# Reading mutations in a minibinder against a sulfur carrier protein

The target is the molybdopterin synthase sulfur carrier subunit from an unclassified Candidatus Eisenbacteria bacterium: MRITVLFFAQARERAGRPSLALELPDGSRVADARAAIARRYPALEALWPHLALAVDGVLVSGDATLHTDAELALLPPVSGG

The starting design is an 88-residue minibinder: GERRRRVFDLDEADATDPASIMRDLGIRIVRDPGTALIATPDAVVPIEFRPGVRVEVVFRYRRRGAPAELRLRLELDAATQTVRVTPQ

Predicted starting complex, target first:
């Protein structure tokens, strides 16, 4: 199955792109996508403990199941406000 | 009720419908109970809601060189504890 990864703020800056099409085995969970992204983008390493993750606009945990064409957003914390 | 306003300055979008405008601008609204996160290319901004709080979110951008705005009203649906987003 294929999902779209969306990078925002510091995650976008460190990944060097706004989005990524990611292929995963059927039945993959958010944690599986996180592992694949982490291998591909080592520049995100320091952010991972602080990133919130959302699927289709809803915050999720690593246990959440992904579906085909899901949008997985990587949301670093925001300073300011 | 309390009314608040948040303004974001973005780049360019050519679309005319709210969902496509947000995609063009790189914006997503992420919901959690009692909270909305406004995710933009440069920032993720949390907005926390209590019943009776209404927030107008204004995205300022350019369309074909001219100033344009997308205005959204955000408010908490007390029954579901989810943030409702209404284009203006």
């Amino acid at each position: 199955m294929r999902i779209t990864v969306l990078f925002f703020a510091q995650a976008r800056e460190r990944a060097g792109r706004p989005s990524l099409a990611l292929e995963l085995p059927d039945g993959s969970r958010v944690a599986d996508a996180r592992a694949a992204i982490a291998r591909r983008y080592p520049a995100l390493e320091a952010l991972w403990p602080h990133l919130a993750l959302a699927v289709d606009g809803v915050l999720v945990s690593g246990d959440a199941t992904l579906h085909t064409d899901a949008e997985l957003a990587l949301l670093p914390p925001v300073s300011g406000g | 009720g309390e009314r608040r306003r948040r303004v974001f300055d973005l780049d360019e979008a050519d679309a005319t419908d709210p969902a496509s405008i947000m995609r063009d601008l790189g914006i997503r609204i992420v919901r959690d109970p009692g909270t909305a996160l406004i995710a933009t290319p440069d920032a993720v901004v949390p907005i926390e809601f209590r019943p009776g709080v209404r927030v107008e979110v204004v995205f300022r951008y350019r369309r074909r060189g001219a100033p344009a705005e997308l205005r959204l009203r955000l408010e908490l649906d007390a029954a579901t504890q989810t943030v409702r987003v209404t284009p203006q």

The site centers on the target's strand residues Leu6, Phe8, Ala54, Glu71 and Leu75, bordered by loops and by its helical Arg12. Below, residues belong to the binder unless marked as the target's.

On binder strand 2, Arg28 lies against target Leu6 and Phe8 and forms a salt bridge with target Glu71. Val30 nestles among target Ala54, Gly57, Leu59 and Leu75. Strands 3 and 4 and their connecting loop complete the interface. All structures and mutation effects here are computed predictions, not measurements.

## p.Arg6Met/p.Leu37Gln/p.Val45Ile

Is p.Arg6Met/p.Leu37Gln/p.Val45Ile good or bad for predicted binding? Very bad, compared with the start. Position 6 makes no lasting contact either way, 37 still grazes target Leu59 and Leu75, and 45 still grazes target Val78. Polar glutamine may suit those leucines poorly, but the contacts do not explain the loss.

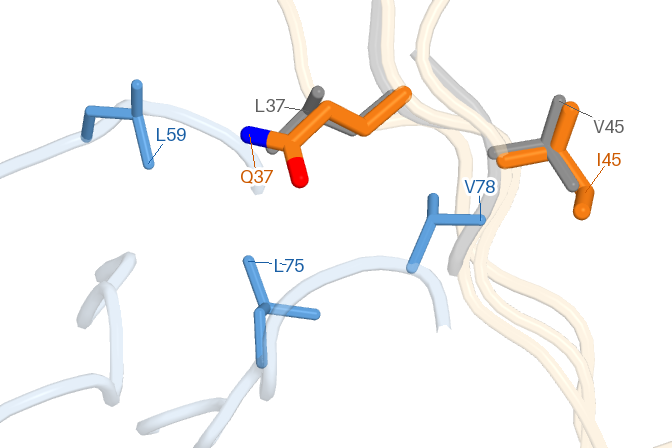
Mutations p.Leu37Gln/p.Val45Ile near target Leu59, Leu75 and Val78, with old side chains gray, new ones orange and target residues blue. In every panel, a dashed line is a polar contact in that particular model; some don't hold up in repeat predictions, and the text doesn't count them.

## p.Val30Pro/p.Leu37Phe/p.Val45Trp

Does p.Val30Pro/p.Leu37Phe/p.Val45Trp make modelled binding tighter, looser or the same? Far looser, with no reliable placement on the target. Proline replaces the well-packed Val30 and lacks the backbone NH used in strand pairing, though either new aromatic could also be responsible.

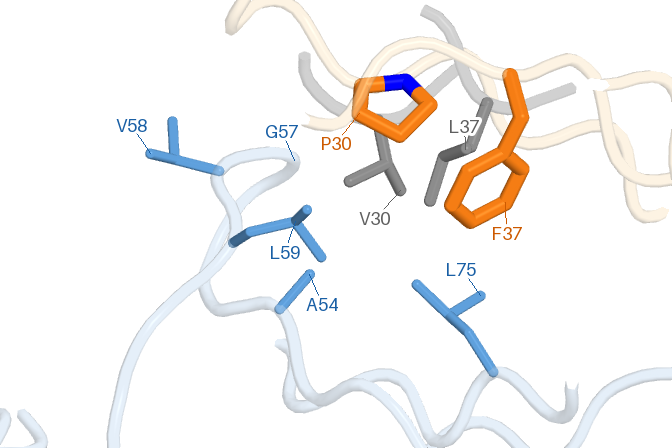
Mutations p.Val30Pro/p.Leu37Phe overlaid on the earlier pose, near target Ala54, Gly57, Leu59 and Leu75.

## p.Arg28Phe/p.Ile29Tyr/p.Pro41Trp

Would dropping p.Arg28Phe/p.Ile29Tyr/p.Pro41Trp mean missing a better predicted binder? No, predicted binding falls steeply and the pose is uncertain. Phenylalanine cannot keep Arg28's salt bridge, and tryptophan may disturb the loop where Pro41 hydrogen-bonds to target Ala9. Neither effect is separable from that of Tyr29.

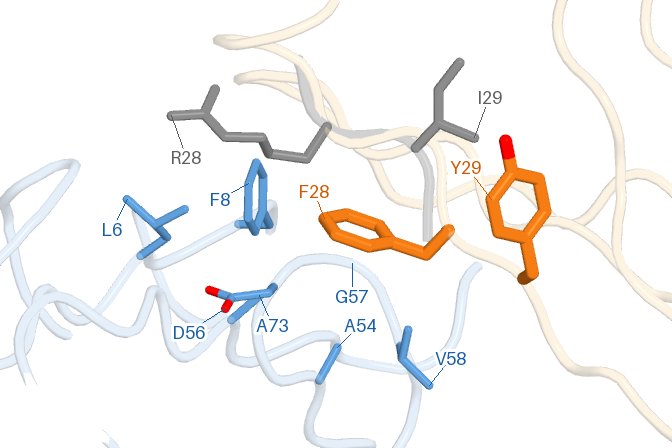
Mutations p.Arg28Phe/p.Ile29Tyr overlaid on the earlier pose, near target Leu6, Phe8 and Gly57.

## p.Thr35Gln

Is p.Thr35Gln good or bad for computed binding? Very bad, leaving no dependable pose. Thr35, on strand 3, has no persistent target contact to lose, so the contacts offer no explanation.

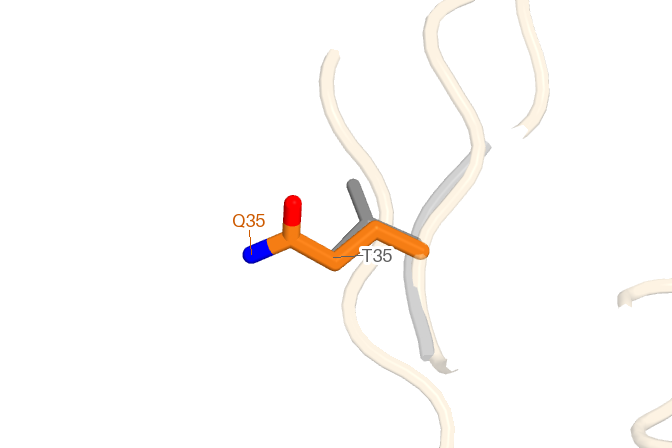
Mutation p.Thr35Gln overlaid on the earlier pose, with no target residue close enough to draw.

## p.Arg28Leu/p.Asp32Val/p.Ala43Trp

Is predicted binding tighter, looser or the same with p.Arg28Leu/p.Asp32Val/p.Ala43Trp? About the same, so the start stays. Leu28 keeps target Phe8 but loses target Leu6 and Glu71. Val32 meets target Leu59 as aspartate does, and position 43 still brushes target Ala9. Removing charge at 32 might offset a loss at 28.

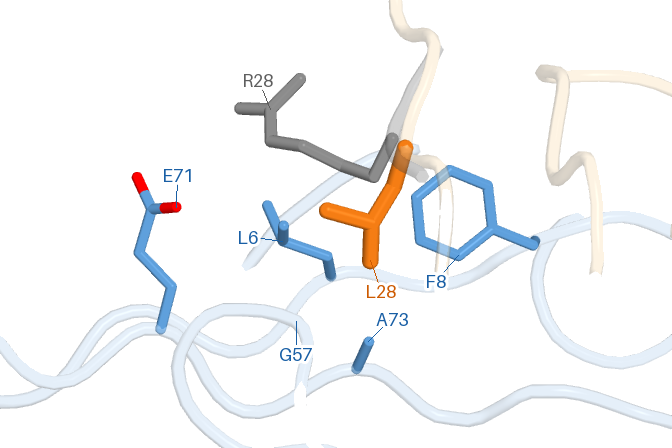
Mutation p.Arg28Leu near target Leu6, Phe8 and Glu71.

## p.Gly26Phe/p.Asp32Trp/p.Val45Trp

Would skipping p.Gly26Phe/p.Asp32Trp/p.Val45Trp cost us a better predicted binder? No, expected binding is far weaker, and its geometry is unresolved. Beforehand, loop residue Gly26 skims target Phe8 and Asp32 rests on target Leu59. The three large rings may demand too much room.

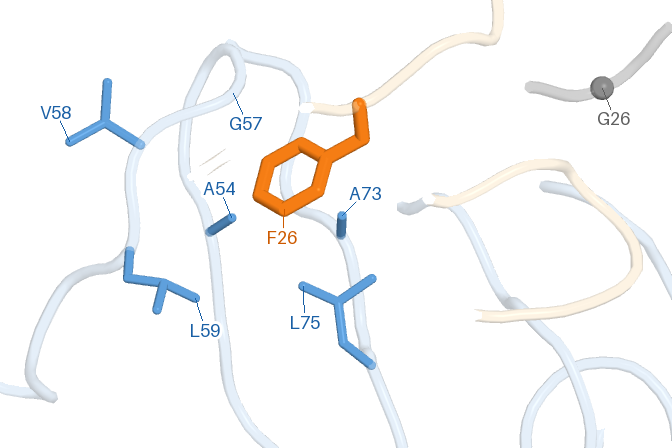
Mutation p.Gly26Phe overlaid on the earlier pose, with target Ala54, Gly57, Leu59 and Leu75.

## p.Arg31Ala/p.Asp32Leu

Is p.Arg31Ala/p.Asp32Leu good or bad for modelled binding? Good, and this becomes the best design so far. Ala31 keeps the hydrogen bond to target Gly57, which uses only backbone atoms. Leu32 replaces a carboxylate against nonpolar target Leu59. Shedding that charge plausibly helps, although either mutation could contribute.

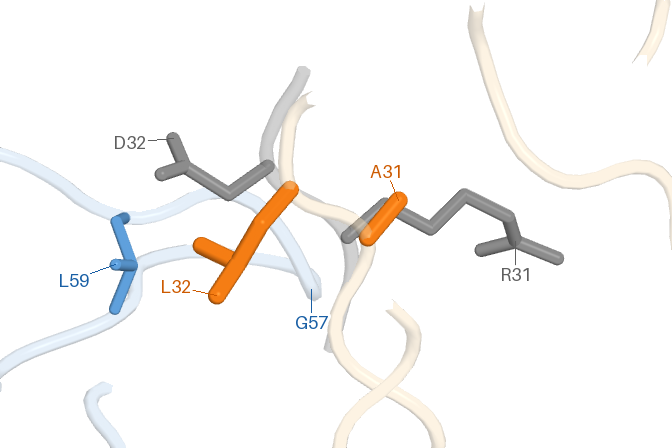
Mutations p.Arg31Ala/p.Asp32Leu beside target Gly57 and Leu59.

## p.Leu32Met

Does p.Leu32Met tighten predicted binding, loosen it or leave it alone? It stays about the same, and Leu32 is retained. Both uncharged side chains lean on target Leu59, suggesting that exact shape matters little between these two.

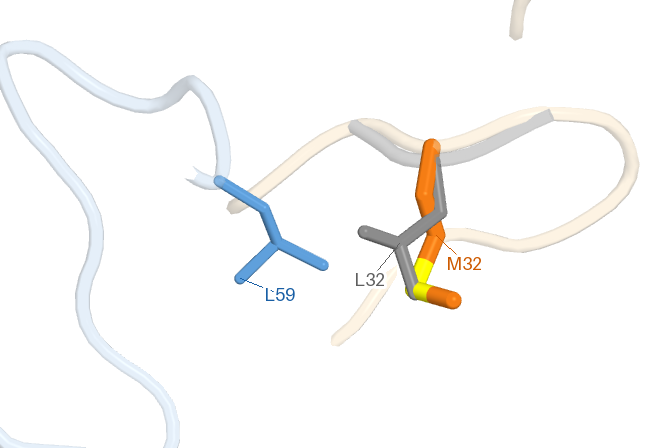
Mutation p.Leu32Met beside target Leu59.

## p.Ala31His/p.Thr35Gln/p.Val53Met

Would dropping p.Ala31His/p.Thr35Gln/p.Val53Met mean missing a better predicted binder? Yes, and all three enter the best design so far. His31 preserves the backbone bond to target Gly57, while 35 and loop position 53 remain without stable target contacts, leaving the gain unexplained. Notice that Gln35, damaging alone in the starting design, is tolerated in this company.

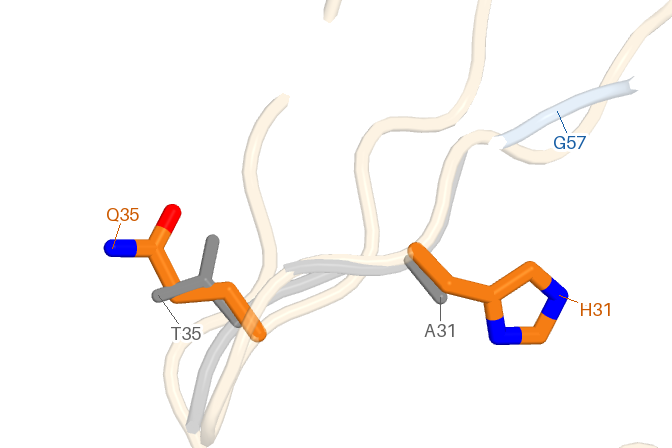
Mutations p.Ala31His/p.Thr35Gln with target Gly57.

## p.Arg6Val/p.Asp42Arg

Is p.Arg6Val/p.Asp42Arg good or bad for expected binding? Bad. In the best design so far, loop residue Asp42 forms a salt bridge with target Arg12. Arg42 reverses the charge and merely brushes target Ala9, a likely cost despite a new backbone bond from Thr40 to that alanine. Val6 also loses a faint contact with target Gly81.

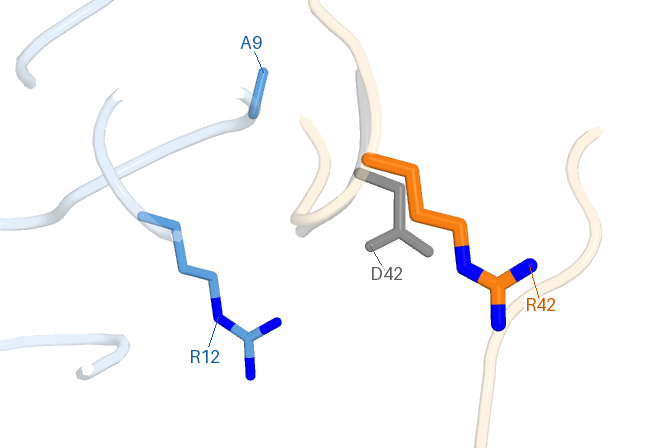
Mutation p.Asp42Arg near target Ala9 and Arg12.

## p.Leu32Asp/p.Ala39Met

Is computed binding tighter, looser or the same with p.Leu32Asp/p.Ala39Met? Far looser, without a trustworthy pose. Charge returns to the position facing target Leu59, while methionine may overfill the space where Ala39, on strand 3, meets target Phe8.

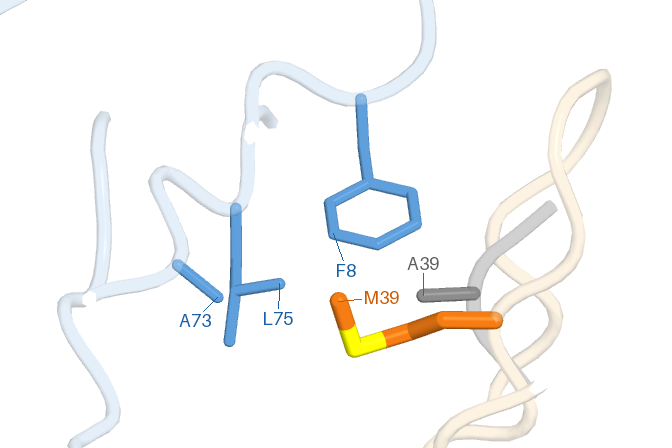
Mutation p.Ala39Met near target Phe8, Ala73 and Leu75.

## p.Arg28Lys/p.Val44Arg

Would omitting p.Arg28Lys/p.Val44Arg lose a better predicted binder? No, modelled binding declines sharply and no clear pose emerges. Val44, on strand 4, sits against target Leu75 and Val78, a greasy patch probably unsuited to arginine. Lys28 keeps its positive charge but may not reproduce arginine's contacts.

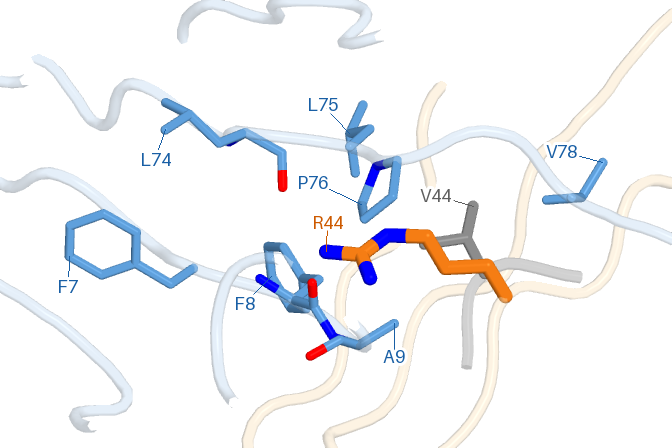
Mutation p.Val44Arg overlaid on the earlier pose, near target Phe8, Leu75, Pro76 and Val78.

## p.His31Lys/p.Asp42Phe/p.Ala43Tyr

Is p.His31Lys/p.Asp42Phe/p.Ala43Tyr good or bad for predicted binding? Bad. Lys31 keeps the bond to target Gly57 and Thr40 gains a backbone bond to target Ala9, but both new rings make only glancing contacts. The salt bridge to target Arg12 disappears again, suggesting that Asp42 matters.

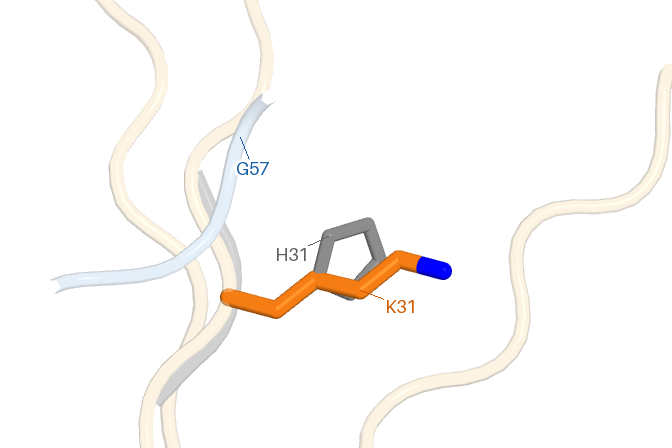
Mutation p.His31Lys beside target Gly57.

## p.His31Gln/p.Pro41Arg

Does p.His31Gln/p.Pro41Arg make modelled binding tighter, looser or the same? Looser. The backbone bonds to target Gly57 and Ala9 persist, and Arg41 even adds a hydrogen bond to target Arg12. No lost contact explains this; reduced loop rigidity or neighboring positive charges might.

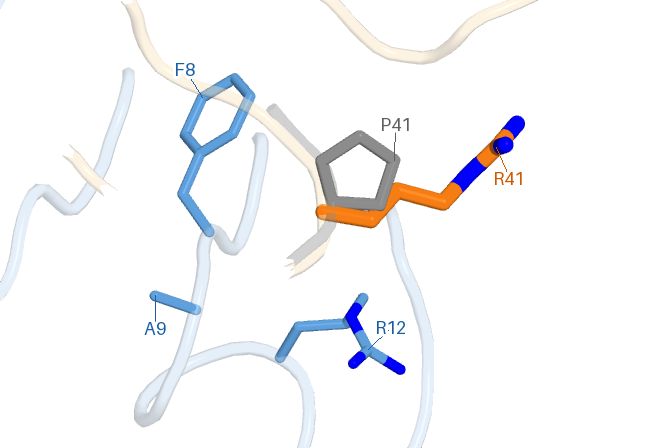
Mutation p.Pro41Arg near target Phe8, Ala9 and Arg12.

## p.Thr40Val

Would dropping p.Thr40Val mean missing a better predicted binder? No, it is expected to bind about equally, and Thr40 stays. These similarly shaped residues both skim target Phe8 and Ala9, so the hydroxyl appears dispensable.

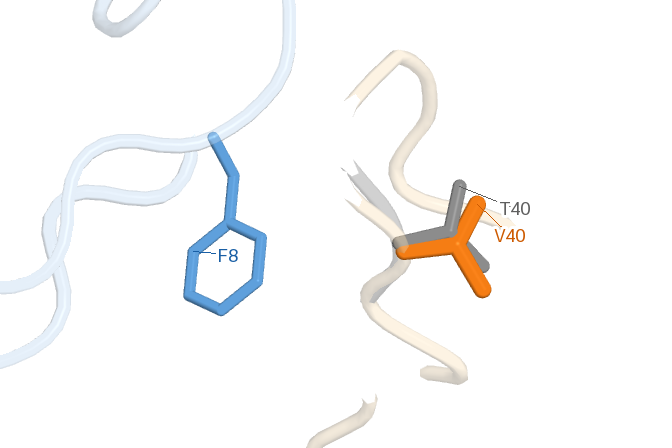
Mutation p.Thr40Val beside target Phe8.

## p.Arg28Trp

Is p.Arg28Trp good or bad for computed binding? Very bad. Tryptophan still touches target Leu6, Phe8 and Glu71 and also reaches target Asp56, Gly57 and Ala73, but forms no salt bridge. A bulky neutral ring probably fits this partly acidic patch poorly, however much it covers.

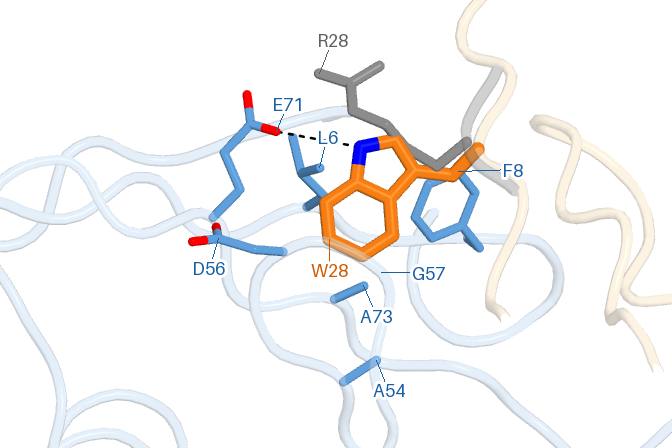
Mutation p.Arg28Trp near target Leu6, Phe8, Asp56 and Glu71.

## p.Arg28Ile/p.Val45Leu

Is predicted binding tighter, looser or the same with p.Arg28Ile/p.Val45Leu? Far looser. Ile28 retains only target Phe8, and Val30 loses target Leu75, although Leu45 gains target Val78. The missing salt bridge may contribute, but the earlier Leu28 combination tolerates its absence, so context seems to matter.

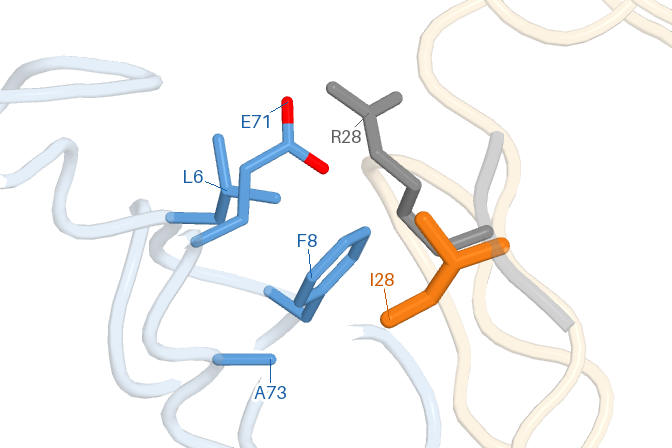
Mutation p.Arg28Ile near target Leu6, Phe8 and Glu71.

## p.Leu32Gly

Would skipping p.Leu32Gly cost us a better predicted binder? Yes, and it becomes the best design so far. Gly32 hardly reaches target Leu59, yet His31 gains a backbone hydrogen bond to that residue and Leu37 settles against target Leu75. Removing the side chain may let strand 2 approach the target's backbone, outweighing the lost packing.

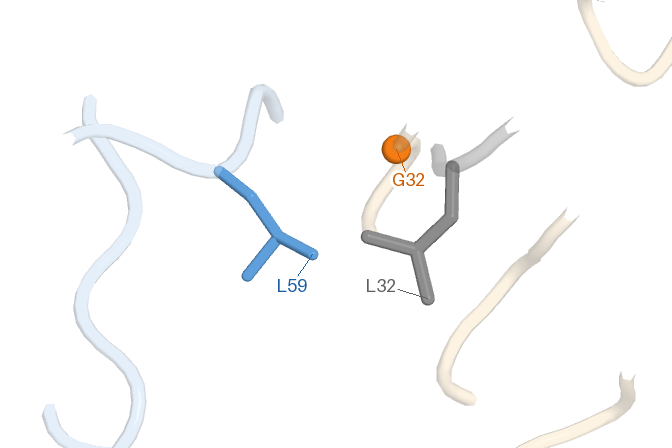
Mutation p.Leu32Gly beside target Leu59.

## p.Asp9Thr/p.Ala13Pro/p.Thr40Pro

Is p.Asp9Thr/p.Ala13Pro/p.Thr40Pro good or bad for modelled binding? Very bad, and the binder cannot be placed reliably. Asp9 and Ala13 have no sustained target contacts, while Thr40 lightly touches target Phe8 and Ala9. Proline may distort strand 3, though the other mutations could disturb the fold.

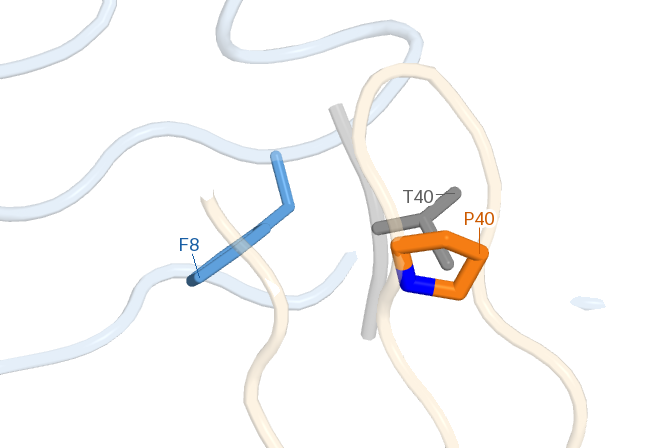
Mutation p.Thr40Pro overlaid on the earlier pose, beside target Phe8.

## What this target wants

The overall best design, predicted to bind far better than the start, carries p.Arg31His/p.Asp32Gly/p.Thr35Gln/p.Val53Met: GERRRRVFDLDEADATDPASIMRDLGIRIVHGPGQALIATPDAVVPIEFRPGMRVEVVFRYRRRGAPAELRLRLELDAATQTVRVTPQ

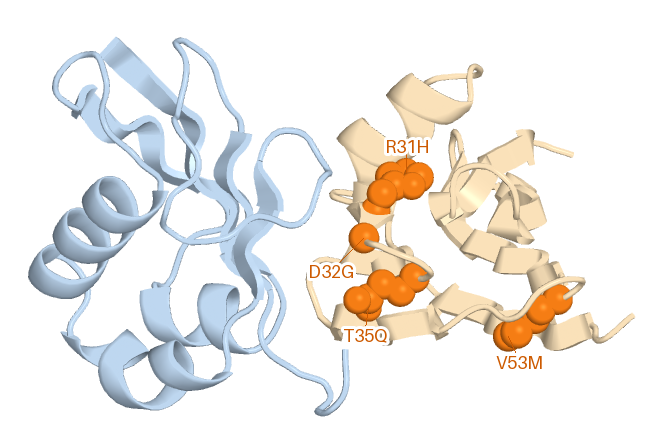
The final complex, with the target pale blue, the binder pale orange and side chains that differ from the start as orange spheres.

The predictions favor a compact nonpolar center: Val30 and Leu37 against target Leu59 and Leu75, Ala39 against target Phe8, Val44 against target Leu75, and Pro46 against target Val78. Complementary charges accompany it, with Arg28 pairing with target Glu71 and Asp42 with target Arg12. They also favor backbone hydrogen bonds, from Pro41 to target Ala9 and from His31 to target Gly57 and Leu59, the last appearing with glycine at 32.

The clearest interface change to avoid is tryptophan at 28. Combined mutations argue more tentatively against charge at 32 or 44, a polar residue at 37, bulk at 39, replacing Pro41 or Asp42, and proline within the strands. As position 35 shows, even a residue without a steady target contact needs checking in each new sequence context.